Designing a minibinder for a bacterial bAvd-like protein

The surface this binder covers is mostly helical, with tyrosines and greasy side chains lying among arginines and lysines. It belongs to a bacterial bAvd-like domain-containing protein, of which the sequence here may be a single domain. All structures and binding effects below are computed estimates that experiments would have to confirm.

The target sequence is: MALYYDLPVYRDTYALVLMLFKFTKEFPKEFKYSLAENMRRDALVLVRAIYRANKAENKQRELEDFMDGFELLKLEIRLCVDMKLLPMRKQAQLSALMGRIGRQVTGWKKANR

The starting binder, 67 residues long, is: MTEKEREEYLEKAKEGIKEMAQILVEDYKDGFKKALDLLILMLSEFPDPPDSNISFNKVIEDAIKQL

Structure prediction before any mutation:
């Protein structure tokens, strides 16, 4: 059994969380302590889902929880873009990383049906 | 990963956790007292790596002490 931080999906998810903290740091105050706080919380819980899935014999529940939270985070990012809180360059960086994470989790789920 | 590559990754991860924690310290000092709830959440979301001298929790705890 590999250590969770050896997993590419763990490292990519950690990188996503850090990126979101940095990107939301500059939000106007009216969004900083509401939307940004929710996104930070929603991103943080994704990290734990991965190391729980790595330890679990039946990984289905942990990976489903990850995907549920991951979809929520995507919606929150889309809202940020719609509200012009994130410039196009930052949206592209997030989108590329999240695409990679999504493919990795989908593959992990299939390998562990 | 080699053991050296893991330690290099974990050192970088520790620095990123410190940065996230400092962002929350600044938010708390700016009046957003619920930033403490996120700092506490980080303790459970970033448990210490089991095979390393690097501590993620220590970094978060040090940030909490700044409040």
């Amino acid at each position: 059994m590999a250590l969770y931080y050896d997993l590419p999906v763990y490292r990519d998810t950690y990188a996503l969380v850090l990126m979101l903290f940095k990107f939301t740091k500059e939000f106007p105050k009216e969004f900083k302590y509401s939307l940004a706080e929710n996104m930070r919380r929603d991103a943080l819980v994704l990290v734990r889902a991965i190391y729980r899935a790595n330890k679990a014999e039946n990984k289905q529940r942990e990976l489903e929880d990850f995907m549920d939270g991951f979809e929520l985070l995507k919606l929150e990012i889309r809202l940020c873009v719609d509200m012009k809180l994130l410039p196009m360059r930052k949206q592209a960086q997030l989108s590329a990383l999240m695409g990679r994470i999504g493919r990795q989790v989908t593959g992990w789920k299939k390998a562990n049906r | 990963m080699t053991e050296k590559e893991r330690e290099e990754y974990l050192e970088k991860a520790k620095e990123g956790i410190k940065e996230m924690a400092q962002i929350l310290v600044e938010d708390y000092k700016d009046g957003f007292k619920k930033a403490l709830d996120l700092l506490i959440l980080m303790l459970s979301e970033f448990p210490d790596p089991p095979d390393s001298n690097i501590s993620f929790n220590k970094v978060i705890e040090d940030a909490i002490k700044q409040l």

The binder meets the target through its first two helices and the loops that follow them. Each mutant is made from, and compared with, the best design so far, called the parent.

1. What is the expected binding outcome of R6K with E45A? Probably diminished binding. In the first helix, Lys6 still rests on the target's Tyr5 but lacks the arginine's salt bridge to Asp6. In the second, Ala45 gives up the glutamate's contacts with the target's Leu44 and Arg48, instead touching Val47 and making a backbone hydrogen bond to Tyr10. Neither swap can be blamed separately, and the starting design remains the parent.

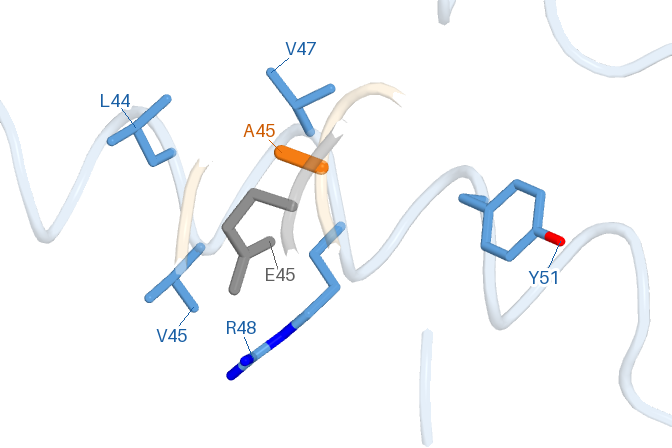
E45A is shown with the old side chain in gray, the new one in orange, and the target's Leu44, Val47 and Arg48 in blue. In every panel, a dashed line is a polar contact in that particular model; the description keeps to bonds found in a majority of the models.

2. Is the Y9F mutant predicted to improve on the parent? No, it is a large step backward, with no reliable bound structure. The binder's Tyr9, in the first helix, lies against the target's Arg11. Phenylalanine keeps the ring and drops only the hydroxyl, which may suit this charged neighbor, but the parent's contacts do not explain so large a loss.

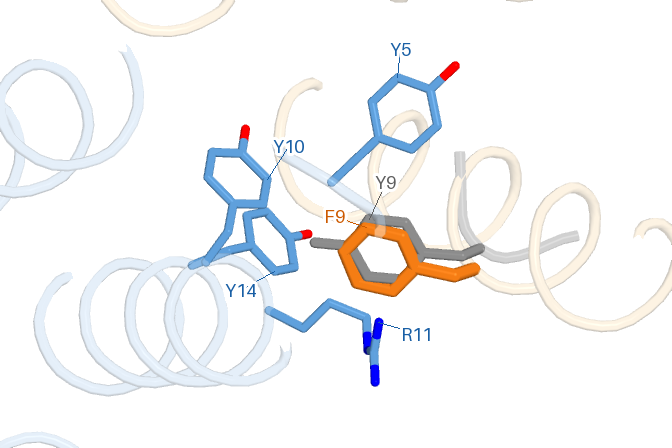
Y9F is shown near the target's Tyr10, Arg11 and Tyr14.

3. Does L10Q with L24F rate as positive, negative or null for predicted affinity? Strongly negative, most likely, and the binder's placement becomes uncertain. Both leucines belong to the first helix and cover target rings, Leu10 on Tyr5 and Leu24 on Phe21. Glutamine is more polar and phenylalanine bulkier, so either could spoil a greasy fit.

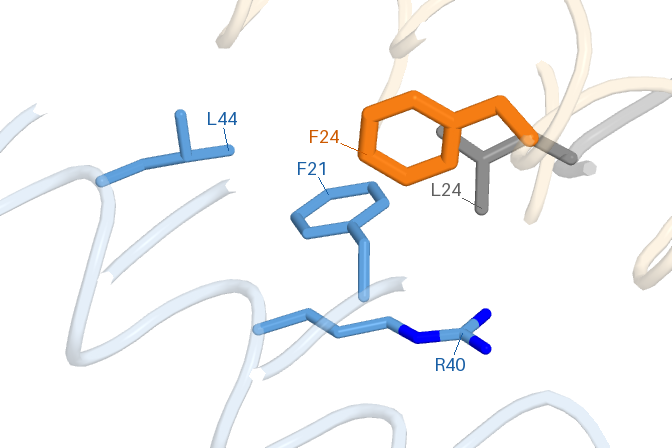
L24F is shown with the target's Phe21, Arg40 and Leu44.

4. How is binding expected to respond to E19D plus E45Q? It probably falls sharply, and no dependable complex emerges. The binder's Glu19, in the first helix, forms a salt bridge with the target's Lys22, which a shorter aspartate may fail to reach. Glutamine at 45 keeps the glutamate's length but removes a negative charge beside the target's Arg48. Their separate effects are unknown.

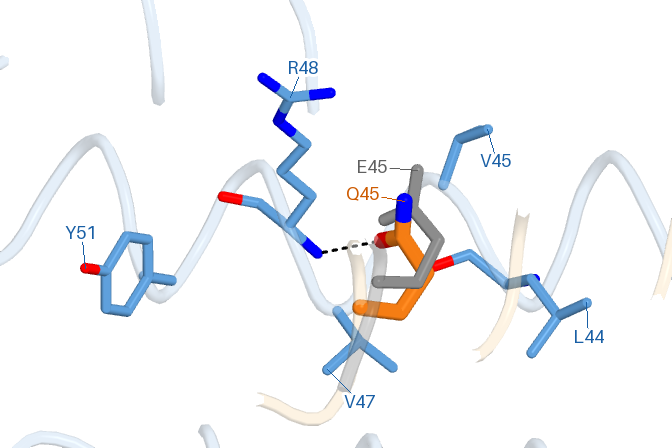
E45Q is shown with the target's Leu44, Val47 and Arg48.

5. Would I23L, L24N and E45N together be predicted to beat the parent? No, they fall far behind, without a trustworthy binding position. The binder's Ile23 and Leu24 both press on the target's Phe21, and Ile23 also meets Lys25. The swaps reshape one greasy side chain and make the other polar, while position 45 gets a short amide beside the target's Leu44 and Arg48. Any of these could contribute.

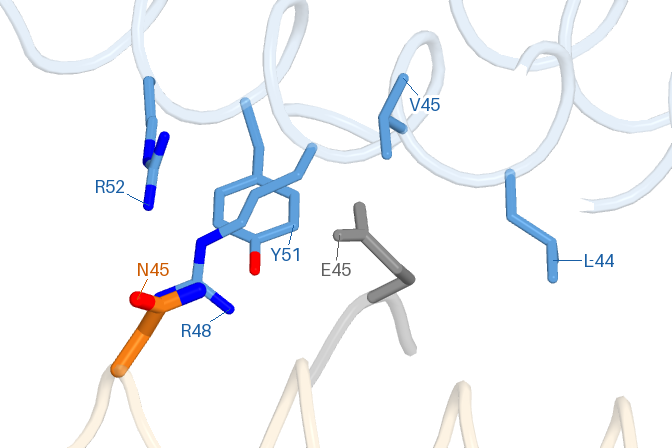
E45N, overlaid on the parent's pose, is shown near the target's Leu44 and Arg48.

6. Is L10I with M20I a gain, a loss or neither for modelled affinity? A heavy loss, most likely, with no convincing docked arrangement. The binder's Leu10 covers the target's Tyr5, while Met20 spreads from the first helix across Tyr14, Val17, Leu18 and Phe21. Isoleucine is also hydrophobic, but it branches close to the backbone, which may compromise the helix or the fit at either site.

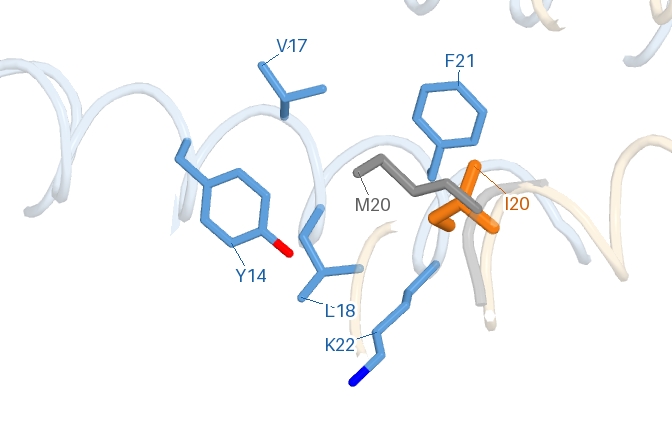
M20I, overlaid on the parent's pose, is shown with the target's Tyr14, Val17, Leu18 and Phe21.

7. What outcome is expected from D27E, D30K and P47A? Probably much weaker binding, and the model cannot place the binder reliably. At the end of the first helix, Asp27 pairs with the target's Lys32 and Arg40, and Asp30 pairs with Lys29 and hydrogen bonds to Tyr33. The binder's loop residue Pro47 rests on the target's Tyr51. Reversing a charge beside a lysine or loosening that loop could hurt, though no swap is isolated.

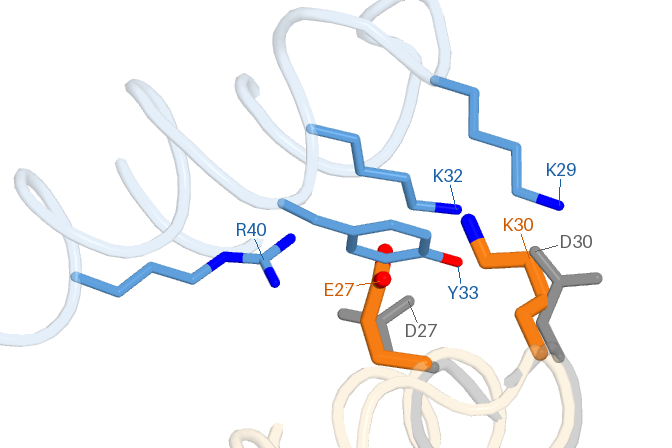
D27E and D30K, overlaid on the parent's pose, are shown with the target's Lys29, Lys32, Tyr33 and Arg40.

8. Does the prediction put M42K with F46W ahead of the parent? No, far behind, with the bound structure left in doubt. The binder's Met42, in the second helix, touches the target's Leu44, and Phe46, just past that helix, nestles against Tyr14, Leu44 and Val47. Lysine brings charge to a greasy patch, and tryptophan may be too large for it.

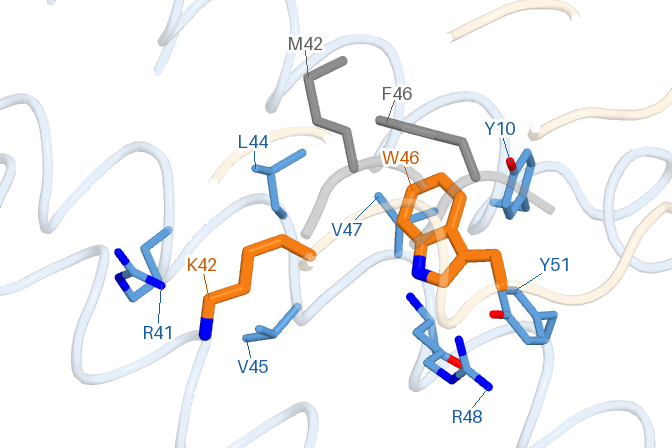
F46W and M42K, overlaid on the parent's pose, are shown near the target's Leu44 and Val47.

9. How does I23L alone rate for predicted affinity? Strongly negative, most likely. The binder's Leu23 meets the target's Phe21 and Lys25 just as isoleucine does, so the contacts offer no explanation. Isoleucine's exact shape seems to matter here, and this swap could be enough to account for the result of mutant 5.

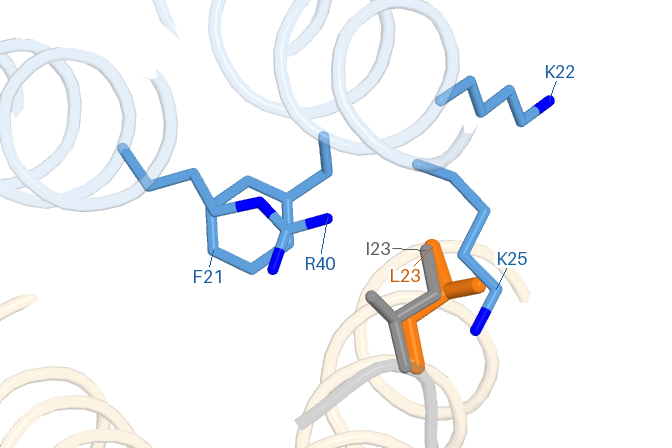
I23L is shown with the target's Phe21 and Lys25.

10. What is E45K expected to do to binding? Probably diminish it. The binder's Lys45 still lies along the target's Leu44 and Arg48, but the glutamate's hydrogen bond to the Arg48 backbone is gone, and a positive charge now sits near that arginine. Repulsion is a plausible cause.

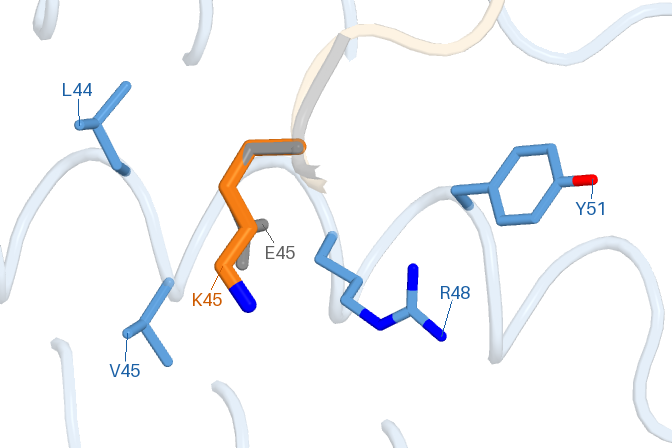
E45K is shown with the target's Leu44 and Arg48.

11. Is L38E predicted to be an advance on the parent? No, it is a major setback. In the second helix, Leu38 lies against the target's Glu37, Arg40 and Arg41. Glutamate keeps only Arg41, forming a salt bridge with it, while the binder's nearby Leu41 loses its hold on the target's Arg41 and Leu44. The new charge pair apparently cannot repay the lost packing.

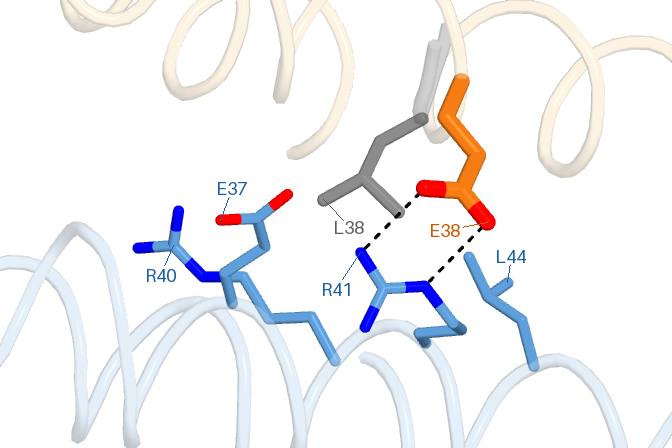
L38E is shown with the target's Glu37, Arg40, Arg41 and Leu44.

12. Does A13M count as positive, negative or null for computed affinity? Positive, most likely. In the first helix, Ala13 touches the target's Tyr14 and makes a backbone hydrogen bond to it. Methionine keeps both contacts and also reaches Tyr10, although the binder's Ile17 stops packing against Tyr14. The longer, flexible side chain seems to fill space beside the aromatic rings. This mutant becomes the parent.

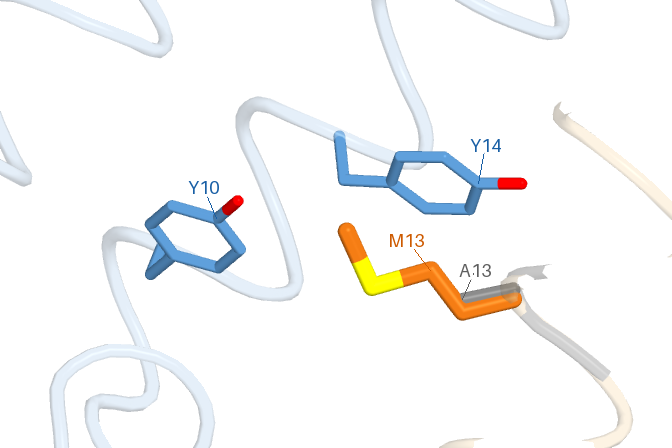
A13M is shown with the target's Tyr10 and Tyr14.

13. What is the expected effect of D27E with E45V? Probably improved binding. The binder's Glu27 keeps the salt bridge to the target's Arg40 and the contact with Tyr33, and now leans on Lys32 without pairing with its charge. Val45 loses the glutamate's hydrogen bond but adds the target's Val47 to Leu44 and Arg48, suggesting that a compact nonpolar group suits this spot. The credit cannot be divided, and both swaps join the parent.

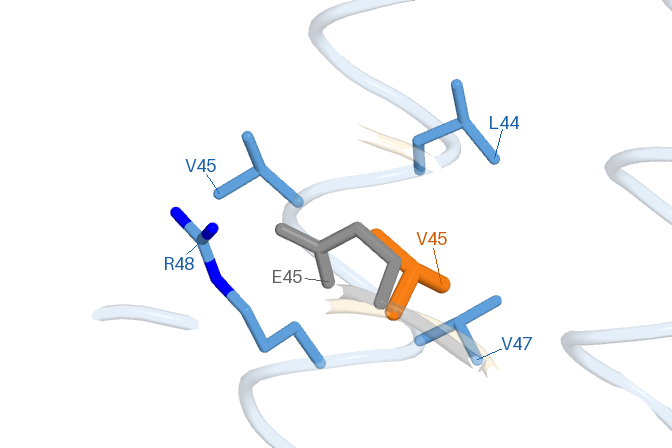
E45V is shown with the target's Leu44, Val47 and Arg48.

14. Are R6K, S44E and N53G together predicted to outdo the parent? No, the two are roughly equal. The binder's Lys6 again keeps the target's Tyr5 and loses the salt bridge to Asp6. In the second helix, Glu44 replaces serine's hydrogen bond to the target's Arg48 with salt bridges to Arg48 and Arg52. Loop position 53 makes no lasting contact either way. The changes may cancel or each matter little, and the parent is kept.

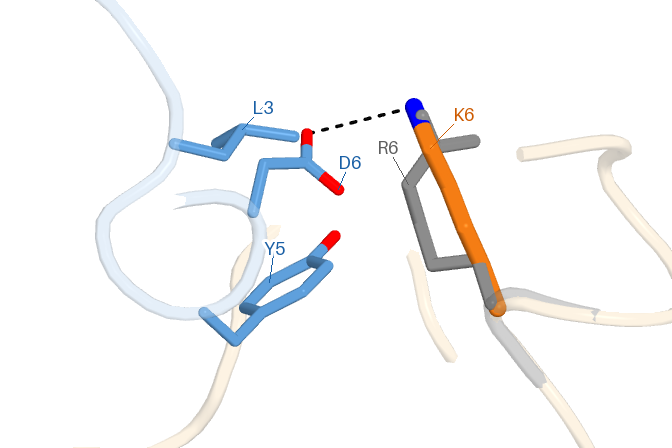
R6K is shown with the target's Leu3, Tyr5 and Asp6.

15. Where do D30N, S44D and F46Y leave predicted affinity: up, down or level? Far down, most likely. The binder's Asn30 loses aspartate's salt bridge to the target's Lys29 and only grazes Tyr33, while Asp44 pairs with Arg48 and Arg52. The binder's Tyr46 meets the target's Tyr14 and Leu44 as phenylalanine does, but adds a hydroxyl in greasy surroundings. Position 30 or 46 may be responsible, though neither is tested alone.

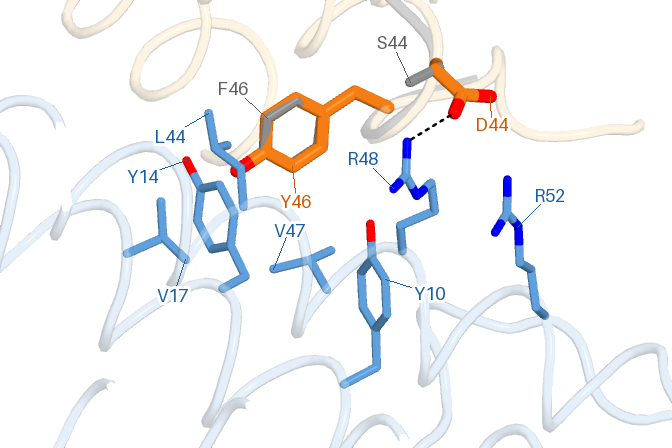
F46Y and S44D are shown with the target's Tyr14, Leu44, Arg48 and Arg52.

16. What binding outcome is expected for M20R, D48P and F56L? Probably a steep decline, with no credible bound arrangement. The binder's Asp48, in a loop, and Phe56, in the third helix, only brush the target's Tyr4, though swaps there could disturb the fold. Arginine at 20 brings a charge to the target's hydrophobic Val17, Leu18 and Phe21, which makes it a likely but unproven culprit.

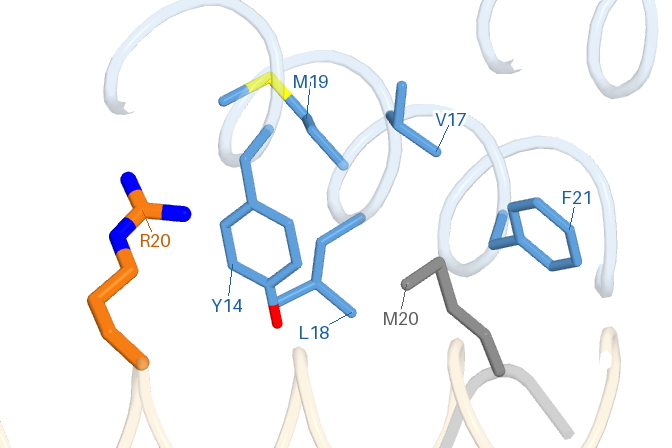
M20R, overlaid on the parent's pose, is shown with the target's Val17, Leu18 and Phe21.

17. Is E19D with L24F predicted to be better than the parent? No, it is much worse. The binder's Asp19 loses the salt bridge to the target's Lys22. Phe24 reaches beyond the target's Phe21 to Arg40 and Leu44, but the binder's Glu27, Asp30 and Phe32 all lose contacts with Tyr33. The larger ring may displace this end of the helix. Both swaps also appear in earlier mutants that fare poorly, but never alone.

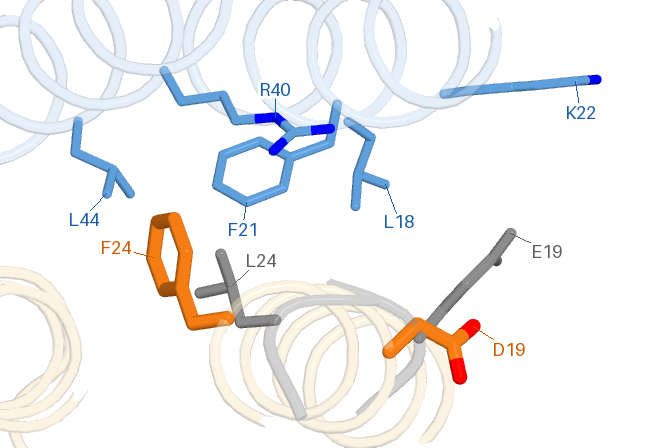
L24F and E19D are shown with the target's Phe21, Lys22, Arg40 and Leu44.

18. How do E27A, F32S and V45A together rate for predicted affinity? Positive, most likely. The binder's Ala27 gives up the salt bridge to the target's Arg40 but stays on Tyr33. In the loop, Ser32 also keeps Tyr33 and now hydrogen bonds to the target's Glu37. Ala45 releases the target's Leu44 and Arg48, keeps Val47 and makes a backbone hydrogen bond to Tyr10, while the binder's Leu41 gains the target's Val45 and Arg48. Smaller side chains may let the surfaces settle together, but Ala45 also appears in the weaker mutant 1, so the credit belongs to the set. All three swaps carry forward.

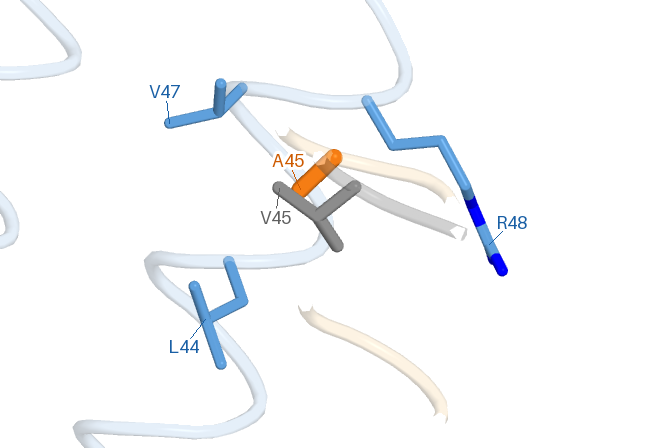
V45A is shown with the target's Leu44, Val47 and Arg48.

19. What is expected of binding with I23T, L41K and M42F? It probably weakens. The binder's Thr23 keeps the target's Phe21 but loses Lys25. Leu41 in the parent spans the target's Arg41, Leu44, Val45 and Arg48, whereas lysine, perhaps repelled by the arginines, hardly reaches Leu44. The binder's Phe42 keeps Leu44 and adds the target's Phe21, seemingly too little to compensate. The parent stays.

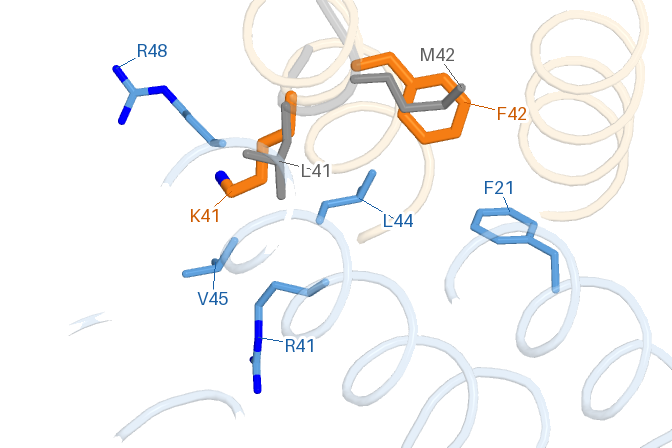
L41K and M42F are shown with the target's Phe21, Arg41, Leu44, Val45 and Arg48.

The best design overall is mutant 18, which differs from the start by A13M, D27A, F32S and E45A. It is predicted to bind far better than the starting design, and its interface is modelled with confidence.

Its sequence is: MTEKEREEYLEKMKEGIKEMAQILVEAYKDGSKKALDLLILMLSAFPDPPDSNISFNKVIEDAIKQL

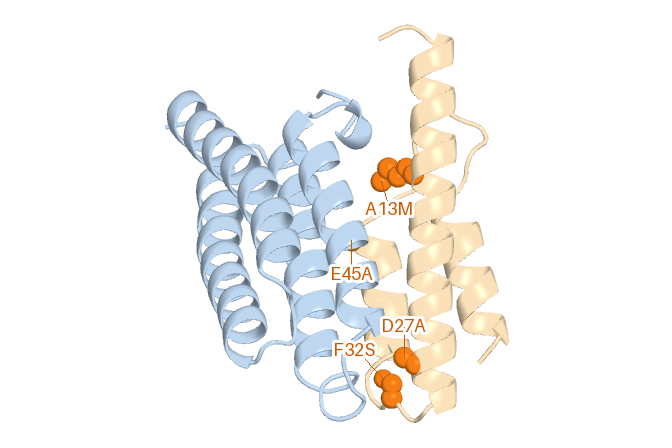
The final complex is shown with the target in pale blue, the binder in pale orange, and the side chains that differ from the start as orange spheres.

What, then, does this target want from a binder? The predictions favor well-fitted hydrophobic side chains over its aromatic and greasy patches. On the first helix, that means Tyr9 against the target's Arg11, Leu10 on Tyr5, Met13 on Tyr10 and Tyr14, and Met20, Ile23 and Leu24 around Phe21. Further along, the binder's Leu38 and Leu41 lie against the target's Arg41, and Met42 and Phe46 cover Leu44. Single swaps support positions 9, 13, 23 and 38 directly, while the rest are inferred from contacts and combinations.

Toward the edges, the predictions favor keeping the binder's acidic Glu19 and Asp30, which face the target's Lys22 and Tyr33, and accept small side chains at 27, 32 and 45 when these come together. They argue against a positive charge beside the target's Arg48, against trading packing for a salt bridge at 38, and, less directly, against charged or bulkier residues in the greasy center. Even modest swaps such as Y9F and I23L carry a large predicted cost.